Mutating a nanobody against the copper chaperone PCu(A)C

The target was the copper chaperone PCu(A)C from Rhodospirillales: MTMPAAASKGPITVTGAWARPTIAKMKISAAYFAATIADGATDTLIAAKTPVADKAELHQHIMQGDVAKMRPVDAVPLSPGHPVVFQPGGYHIMIMGVKNPPLREGTTFPLTLTFEKAGDVTVTVNVSKMGSGMSHGTMDHGKMDHGQHK

The starting nanobody, numbered sequentially along its chain, was: EVQLVESGGGLVQPGGSLRLSCAASGFSLDWFYNSWVRQAPGKGLEWIGRIDLDGDTYYNPSLKSLVTISRDNSKNTLYLQMNSLRAEDTATYYCATNANFGGRYEFYYWGQGTTVTVSS

Modelled complex:
């Protein structure tokens, strides 16, 4: 098992970067990581990009009634002693328009995170189903996934 | 800026037909599953159906005979054709993009909705 490398720039440290494999019927993935900042500094994560996809955005889960809804986020502040964790059910990098080849389990790709003060930090992202736990939406799960084909 | 904008809603008589449109900008619809979802007054959300990357469609069995979903990738626009409309089809209709990671449906972009009223 290959552990993701840590990446650092100035006071910023990014660890544990992973992303979901892409699936045959979509060109989308989500990437996750943890970011910390050294004592005496502050910064803000403001953007993401990767050569493997057309677009990458900061997103956050919100609940609206019984539906999990993704919301774009302009910025995520970093402060000492309070790691910022991108994880399923919370913040994530939405990776959209994934190019060929698809993101397959066991492979890696680069993700560049842009911090307002520190600038660009590039991490190696491991593609893995790890952290892809089962979750149950509040909509009729069976009808959405197993709707009748016409 | 990412947007989904529904249009084509309005008042229609029972038995009538209506085509709704959903124009996407700032991203490509064929990156996701695309769904239509509706919400009748005082009710929860009801999934209507979806269209996949390759154009395959899947429908709520209770609505299958009434609806057809299509997409024009060149216009980045999703459509919902509804026929034989009934008073119970009165609702706000939303387009949304979604994915299924590990058995959970996650809706990423939503439109503001367009209202359909089926009434004499």
């Amino acid at each position: 098992m290959t552990m993701p490398a840590a990446a650092s720039k100035g006071p910023i440290t990014v660890t544990g970067a992973w992303a979901r494999p892409t699936i045959a019927k979509m060109k989308i993935s989500a990437a996750y990581f943890a970011a910390t900042i050294a004592d005496g500094a502050t910064d803000t994560l403001i953007a993401a990009k990767t050569p493997v996809a057309d677009k990458a955005e900061l997103h956050q889960h919100i609940m609206q009634g019984d539906v999990a809804k993704m919301r774009p986020v302009d910025a995520v502040p970093l402060s000492p002693g309070h790691p910022v964790v991108f994880q399923p059910g919370g913040y994530h990098i939405m990776i959209m328009g994934v190019k060929n080849p698809p993101l397959r389990e066991g492979t890696t790709f680069p993700l560049t995170l842009t911090f307002e003060k520190a600038g660009d930090v590039t991490v190696t992202v491991n593609v893995s189903k790890m952290g892809s736990g089962m979750s149950h939406g509040t909509m009729d799960h069976g009808k959405m996934d197993h709707g009748q084909h016409k | 800026e990412v947007q989904l904008v529904e249009s084509g809603g309005g008042l229609v008589q029972p038995g009538g037909s209506l085509r709704l449109s959903c124009a996407a900008s700032g991203f490509s619809l064929d990156w996701f599953y695309n769904s239509w979802v509706r919400q009748a007054p005082g009710k929860g959300l009801e999934w209507i159906g979806r269209i996949d990357l390759d154009g395959d469609t899947y429908y709520n069995p209770s609505l299958k005979s009434l609806v057809t979903i299509s997409r024009d990738n060149s216009k980045n626009t999703l459509y919902l054709q509804m026929n034989s409309l009934r008073a119970e089809d009165t609702a706000t209709y939303y387009c949304a993009t979604n994915a299924n990671f590990g058995g959970r449906y996650e809706f990423y972009y939503w439109g503001q909705g367009t209202t359909v009223t089926v009434s004499s």

All structures and effects on binding below were a model's predictions, not measurements.

Round 1 tried L53V+N100Y. Binder L53, in CDR2, lay against target K25, M26 and K27, while N100, in CDR3, only grazed target I23 and M26. Per the model, binding moved neither up nor down, and the starting design remained the reference. In a shifted pose, V53 kept target K25 and M26 but not K27, and Y100 stayed peripheral. A shorter aliphatic side chain apparently sufficed at 53.

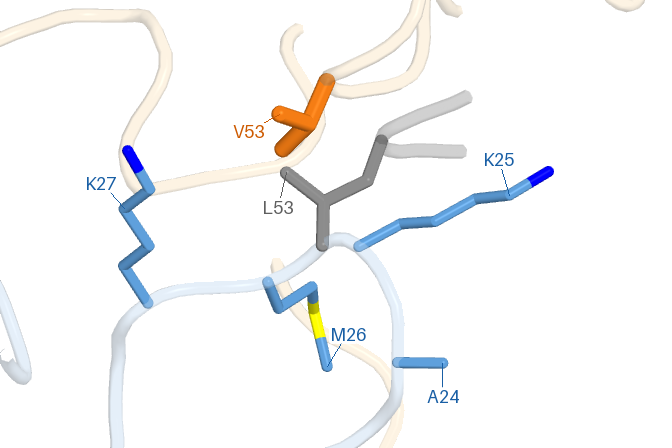
L53V, with the old side chain in gray, the new in orange and target A24, K25, M26 and K27 in blue. Each close-up shows one of several predicted models, with close polar atoms joined by dashes; the description keeps to bonds found in a majority of the models.

Round 2 tested Y59L+F101Y. Binder Y59, in CDR2, had no lasting contact, whereas F101, in CDR3, rested on target R20, M26 and I28. Predicted engagement was preserved, and the reference stood. The pose moved, with Y101 against target R20 and I23 and hydrogen-bonded to the P21 backbone, perhaps an even trade for the lost hydrophobic packing.

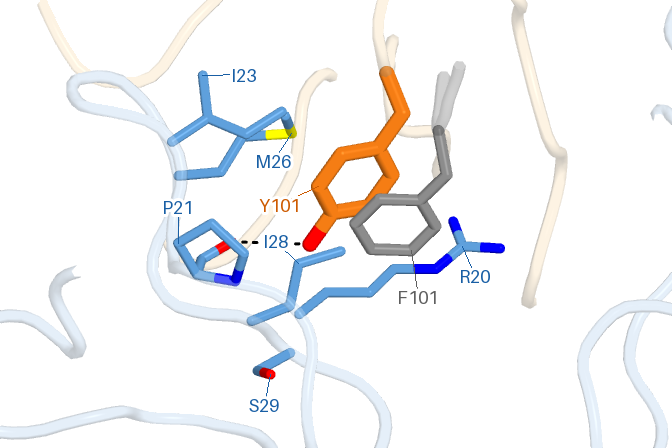
F101Y with target R20, P21, I23, M26 and I28.

Round 3 made Y105F, removing the hydroxyl from a CDR3 ring that leaned on target H141. The variant was modelled as an equally effective binder and was not kept. F105 only brushed target A68 and Q148, suggesting that the histidine contact was dispensable.

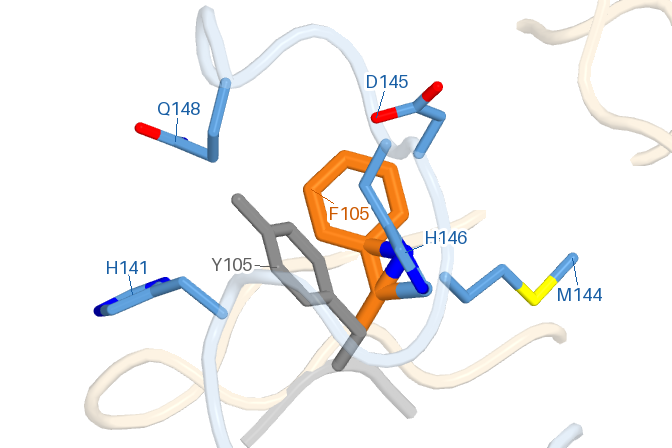
Y105F with target H141, M144, H146 and Q148.

Round 4 combined W31M+N100R+Y105T. Binder W31, in CDR1, shared a backbone hydrogen bond with target K27 and packed against K27, D54, K55, M96 and G97. N100 and Y105 sat as before. All told, the variant was predicted to bind more weakly and was dropped. No reliable pose emerged. Losing the broad indole ring was a plausible cause, though it was not tested alone.

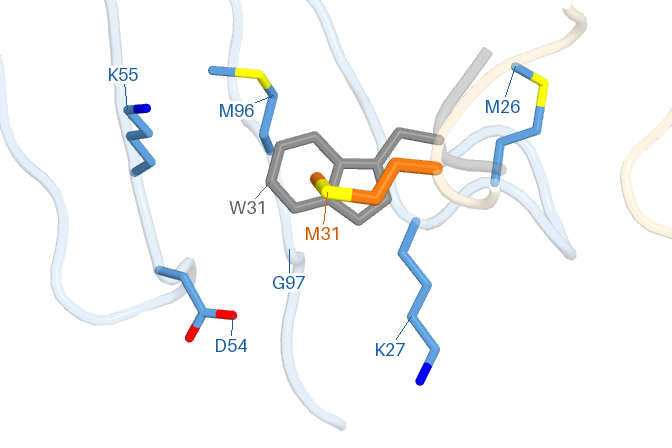
W31M with target K27, D54, K55, M96 and G97.

Round 5 tried G102D+Y105F in CDR3, where G102 had no steady partner and Y105 lay on target H141. Computed binding moved upward, and this variant became the reference. D102 formed a salt bridge with target R20, and F105 settled on target H146. Since Y105F alone had been neutral, the new charge pair probably supplied the gain, possibly with help from F105.

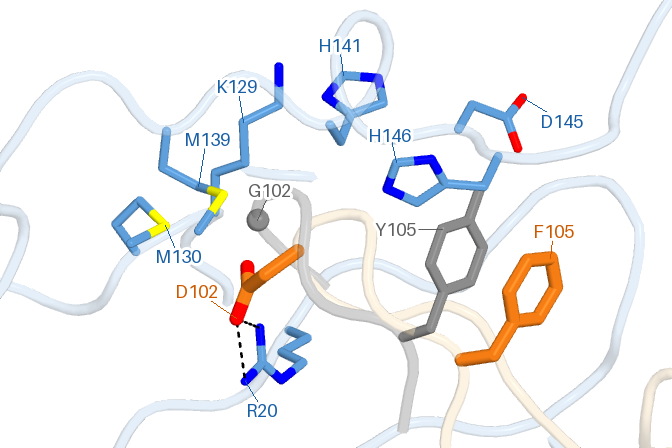
G102D+Y105F with target R20, M139, H141 and H146.

Round 6 made Y109N. This CDR3 tyrosine hydrogen-bonded to target E57 and lay against H59 and M96. Engagement was predicted to be enhanced, and N109 joined the reference. It made no steady contact itself, but the binder repositioned: E106 gained a hydrogen bond to target H61 and packing on A68, and F101 reached target M70, while Y108 left target M70 and M94. Removing the bulky ring may have let CDR3 seat better.

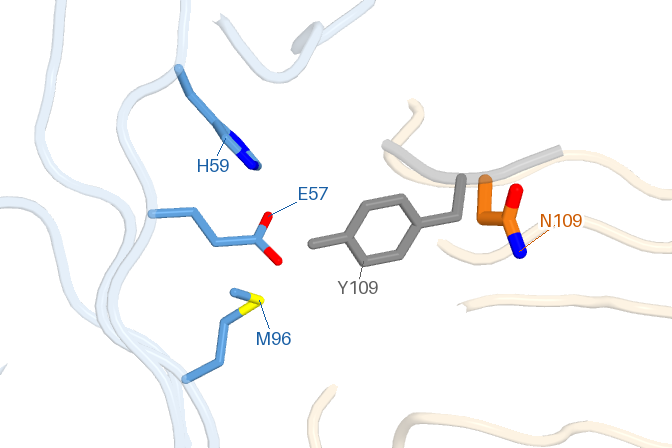
Y109N with target E57, H59 and M96.

Round 7 tested N98M+R104T in CDR3. N98 lightly touched target M26, and R104 skimmed target H61 and A68. The variant was a weaker binder in the model and was discarded. M98 found no stable partner, and T104 grazed target H141. In the altered pose, binder W31 lost its backbone bond to target K27 and binder Y33 came off target M26, so the cost may have arisen in CDR1.

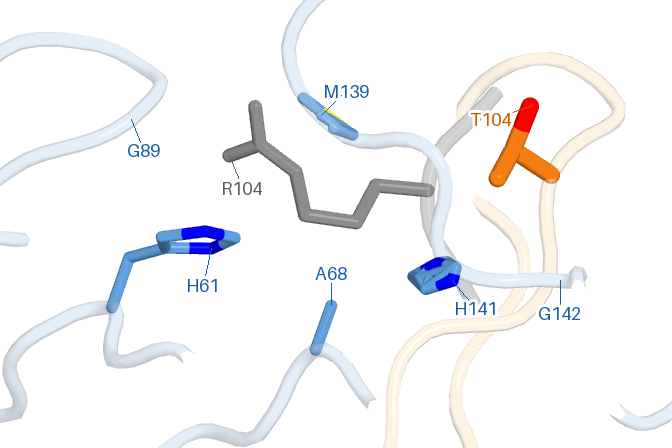
R104T with target H61, A68 and H141.

Round 8 combined N34T+N100F+R104T. Binder N34, in CDR1, made no sustained contact, and N100 and R104 touched the target only lightly. Overall, predicted binding was far weaker, and the reference was unchanged. The model could not place this binder with confidence, and the sparse original contacts did not explain the loss.

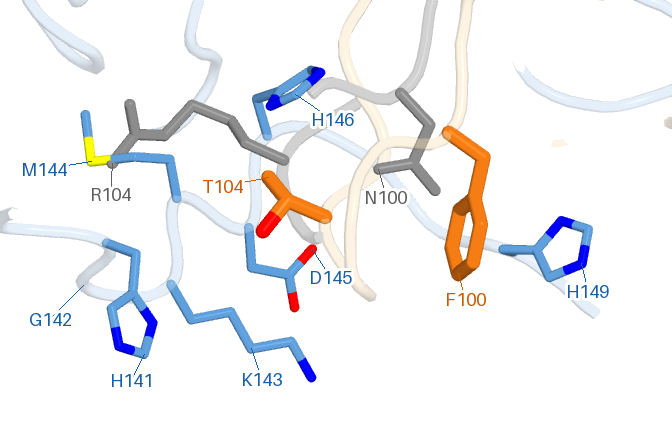
N100F and R104T with target H141, M144, D145 and H146.

Round 9 tried F32Y+L53Y. Binder F32, in CDR1, sat on target I28, M94 and M96. L53 lay along target K25, M26 and K27, with a backbone hydrogen bond to K25. Per the model, binding moved sharply downward, so neither mutation was kept. The pose was uncertain. A hydroxyl may have suited the hydrophobic patch poorly, or a ring at 53 may have crowded the target loop.

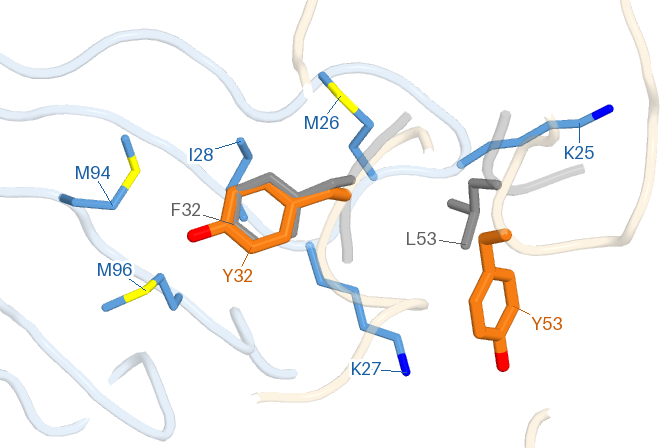
F32Y+L53Y with target K25, M26, K27, I28, M94 and M96.

Round 10 tested N100Q+G103T in CDR3. N100 grazed target I23 and M26, and G103 had no persistent contact. Expected engagement was preserved, leaving the reference in place. Q100 and T103 were as peripheral as their predecessors, and the contacts rearranged at binder A99 and F101 seemed to bring no net benefit.

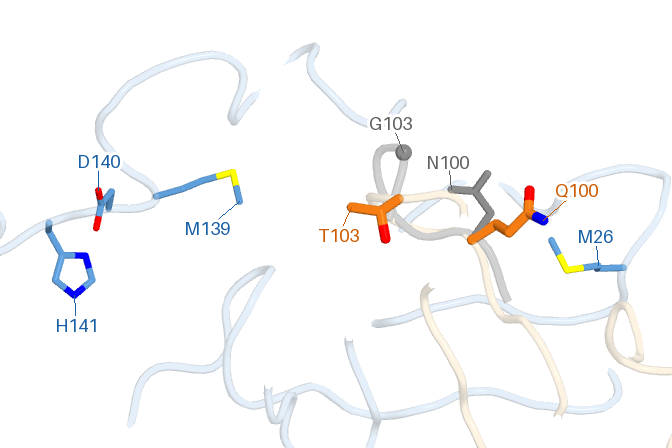
N100Q+G103T with target M26, M139, D140 and H141.

Round 11 made F32N+F101W. F32 covered target I28, M94 and M96, while F101 now met target R20, I23, A30, M70 and M94. The variant was predicted to be a far weaker binder and was set aside. It gave no dependable pose. A small polar residue at 32 would likely forfeit hydrophobic packing, and tryptophan might not fit at 101, but the two effects could not be separated.

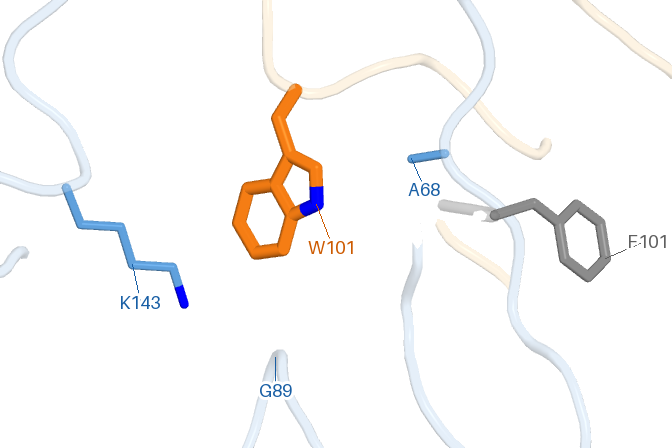
F101W, with the old binder laid onto the new pose, and target A68, G89 and K143.

Round 12 combined G26Y+D30E+G103Q. In CDR1, the G26 backbone hydrogen-bonded to target K55 and D30 brushed target K27. Binder G103 had no regular partner. All told, the variant bound far more weakly in the model and was not kept. No trustworthy pose resulted. Replacing glycine at 26 could have strained the backbone that made the hydrogen bond, although either other mutation might have contributed.

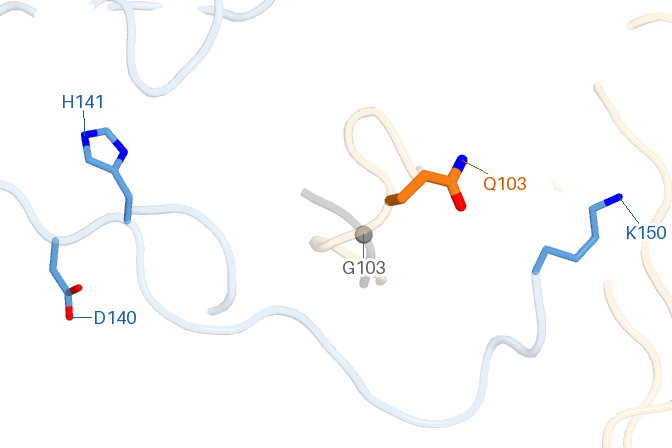
G103Q with target D140, H141 and K150.

Round 13 tried N100F alone, replacing the asparagine at the edge of target I23 and M26. Modelled binding moved neither up nor down, and the reference held. F100 packed against target M144 to no evident advantage. This suggested that the loss in round 8 had involved N34T or R104T.

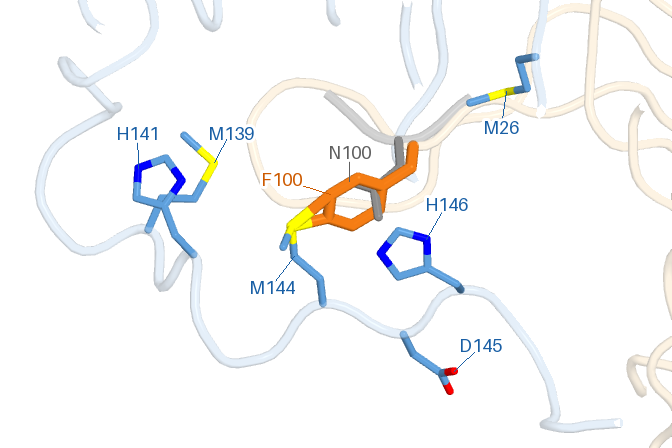
N100F with target M26, H141, M144 and H146.

Round 14 tested L53V+N98A+N100F. L53 lay along target K25, M26 and K27 and bonded to the K25 backbone, while binder N98 and N100 both skimmed target M26. Predicted engagement was greatly enhanced, and all three mutations entered the reference. V53 kept packing on target K25 and M26, A98 had no steady contact, and F100 just reached target M26. The pose shifted, bringing binder F101 onto target M26 and binder Y108 onto target M70. L53V and N100F had each appeared in a neutral round, so a small residue at 98 may have helped CDR3 settle, but N98A was never isolated.

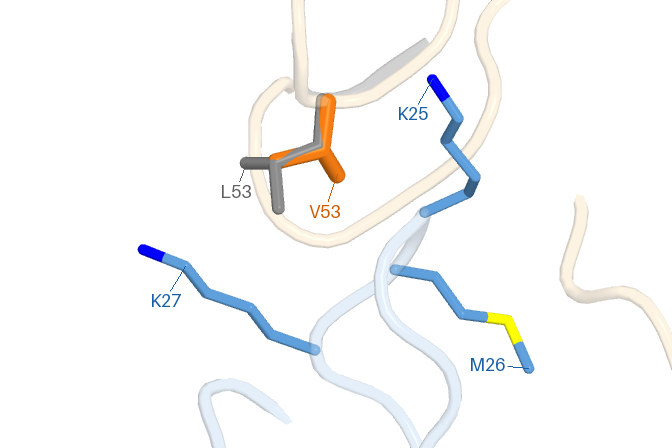
L53V with target K25, M26 and K27.

Round 15 made F105Y, restoring the hydroxyl to a CDR3 ring that brushed target A68, H146 and G147. The variant was computed to be a weaker binder, so F105 stayed. Y105 grazed only target A68, and as the pose moved, binder Y33 and D52 lost their packing on target K25. The two rings had been equivalent in round 3, so the preference seemed to depend on the surrounding mutations.

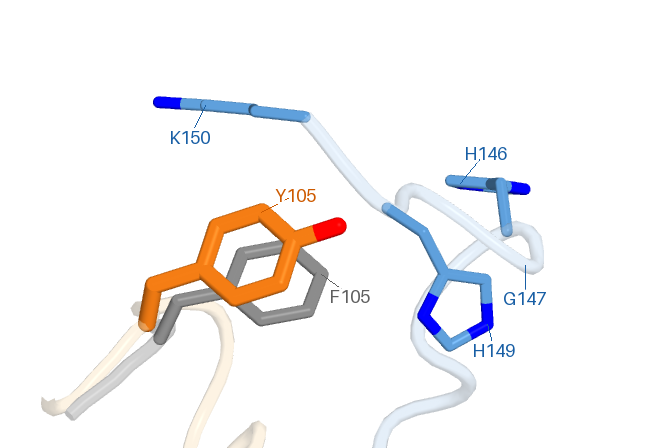
F105Y with target H146, G147, H149 and K150.

Round 16 tried Y33N in CDR1, where the tyrosine rested on target K25 and M26. On balance, the variant was expected to bind far more weakly, and Y33 was retained. N33 had no lasting contact, and the displaced binder also lost the W31 backbone bond to target K27 and the D52 packing on target K25. The ring probably helped hold both CDR1 and CDR2 against this target loop.

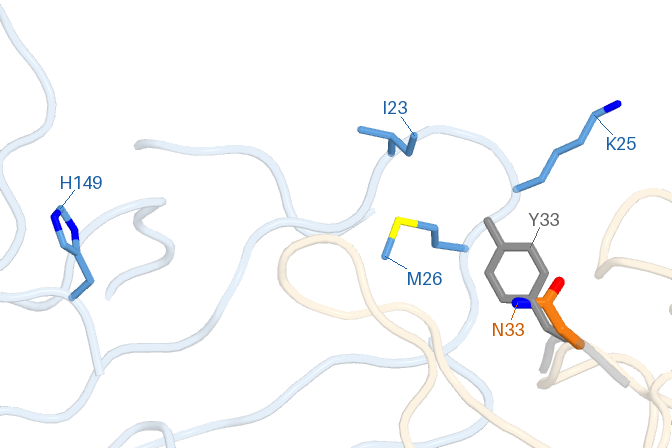
Y33N with target I23, K25 and M26.

The best design was the round 14 reference, L53V+N98A+N100F+G102D+Y105F+Y109N. It was predicted to bind far better than the start, with moderate confidence in its interface.

Its sequence was: EVQLVESGGGLVQPGGSLRLSCAASGFSLDWFYNSWVRQAPGKGLEWIGRIDVDGDTYYNPSLKSLVTISRDNSKNTLYLQMNSLRAEDTATYYCATAAFFDGRFEFYNWGQGTTVTVSS

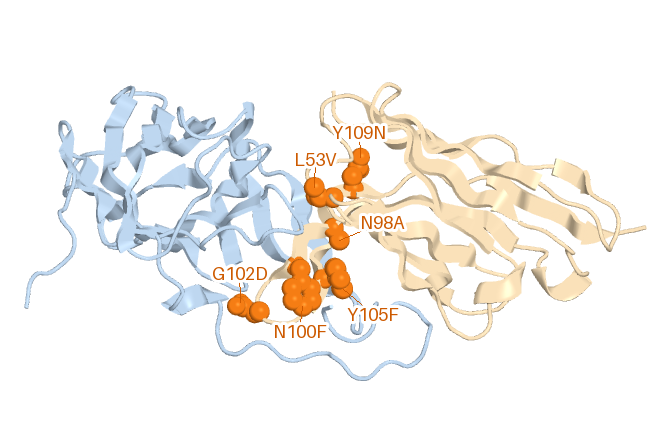
The final complex, with the target in pale blue, the binder in pale orange and the side chains that differ from the start as orange spheres.

The predictions favored an aromatic CDR1: W31 against target K27, K55 and M96, F32 on target I28, M94 and M96, and Y33 on target K25 and M26. Only Y33 was tested alone. In CDR2, the best design kept the acidic D52, D54 and D56, never varied, around target K25, with an aliphatic residue at 53.

In CDR3, the predictions favored an aromatic ring at 101 and an acid at 102 beside target R20, eventually phenylalanine at 105, and smaller residues at 109 and, in combination, 98. In the final pose, binder E106 hydrogen-bonded to target H61, binder F107 paired backbones with target A68 and M70, and binder Y108 held the target E57, H59 and M96 site once occupied by binder Y109. Position 100 tolerated both amides and rings. The model argued against removing the ring at 33 and, less certainly because the mutations came in groups, against changing binder G26, W31, F32 or R104.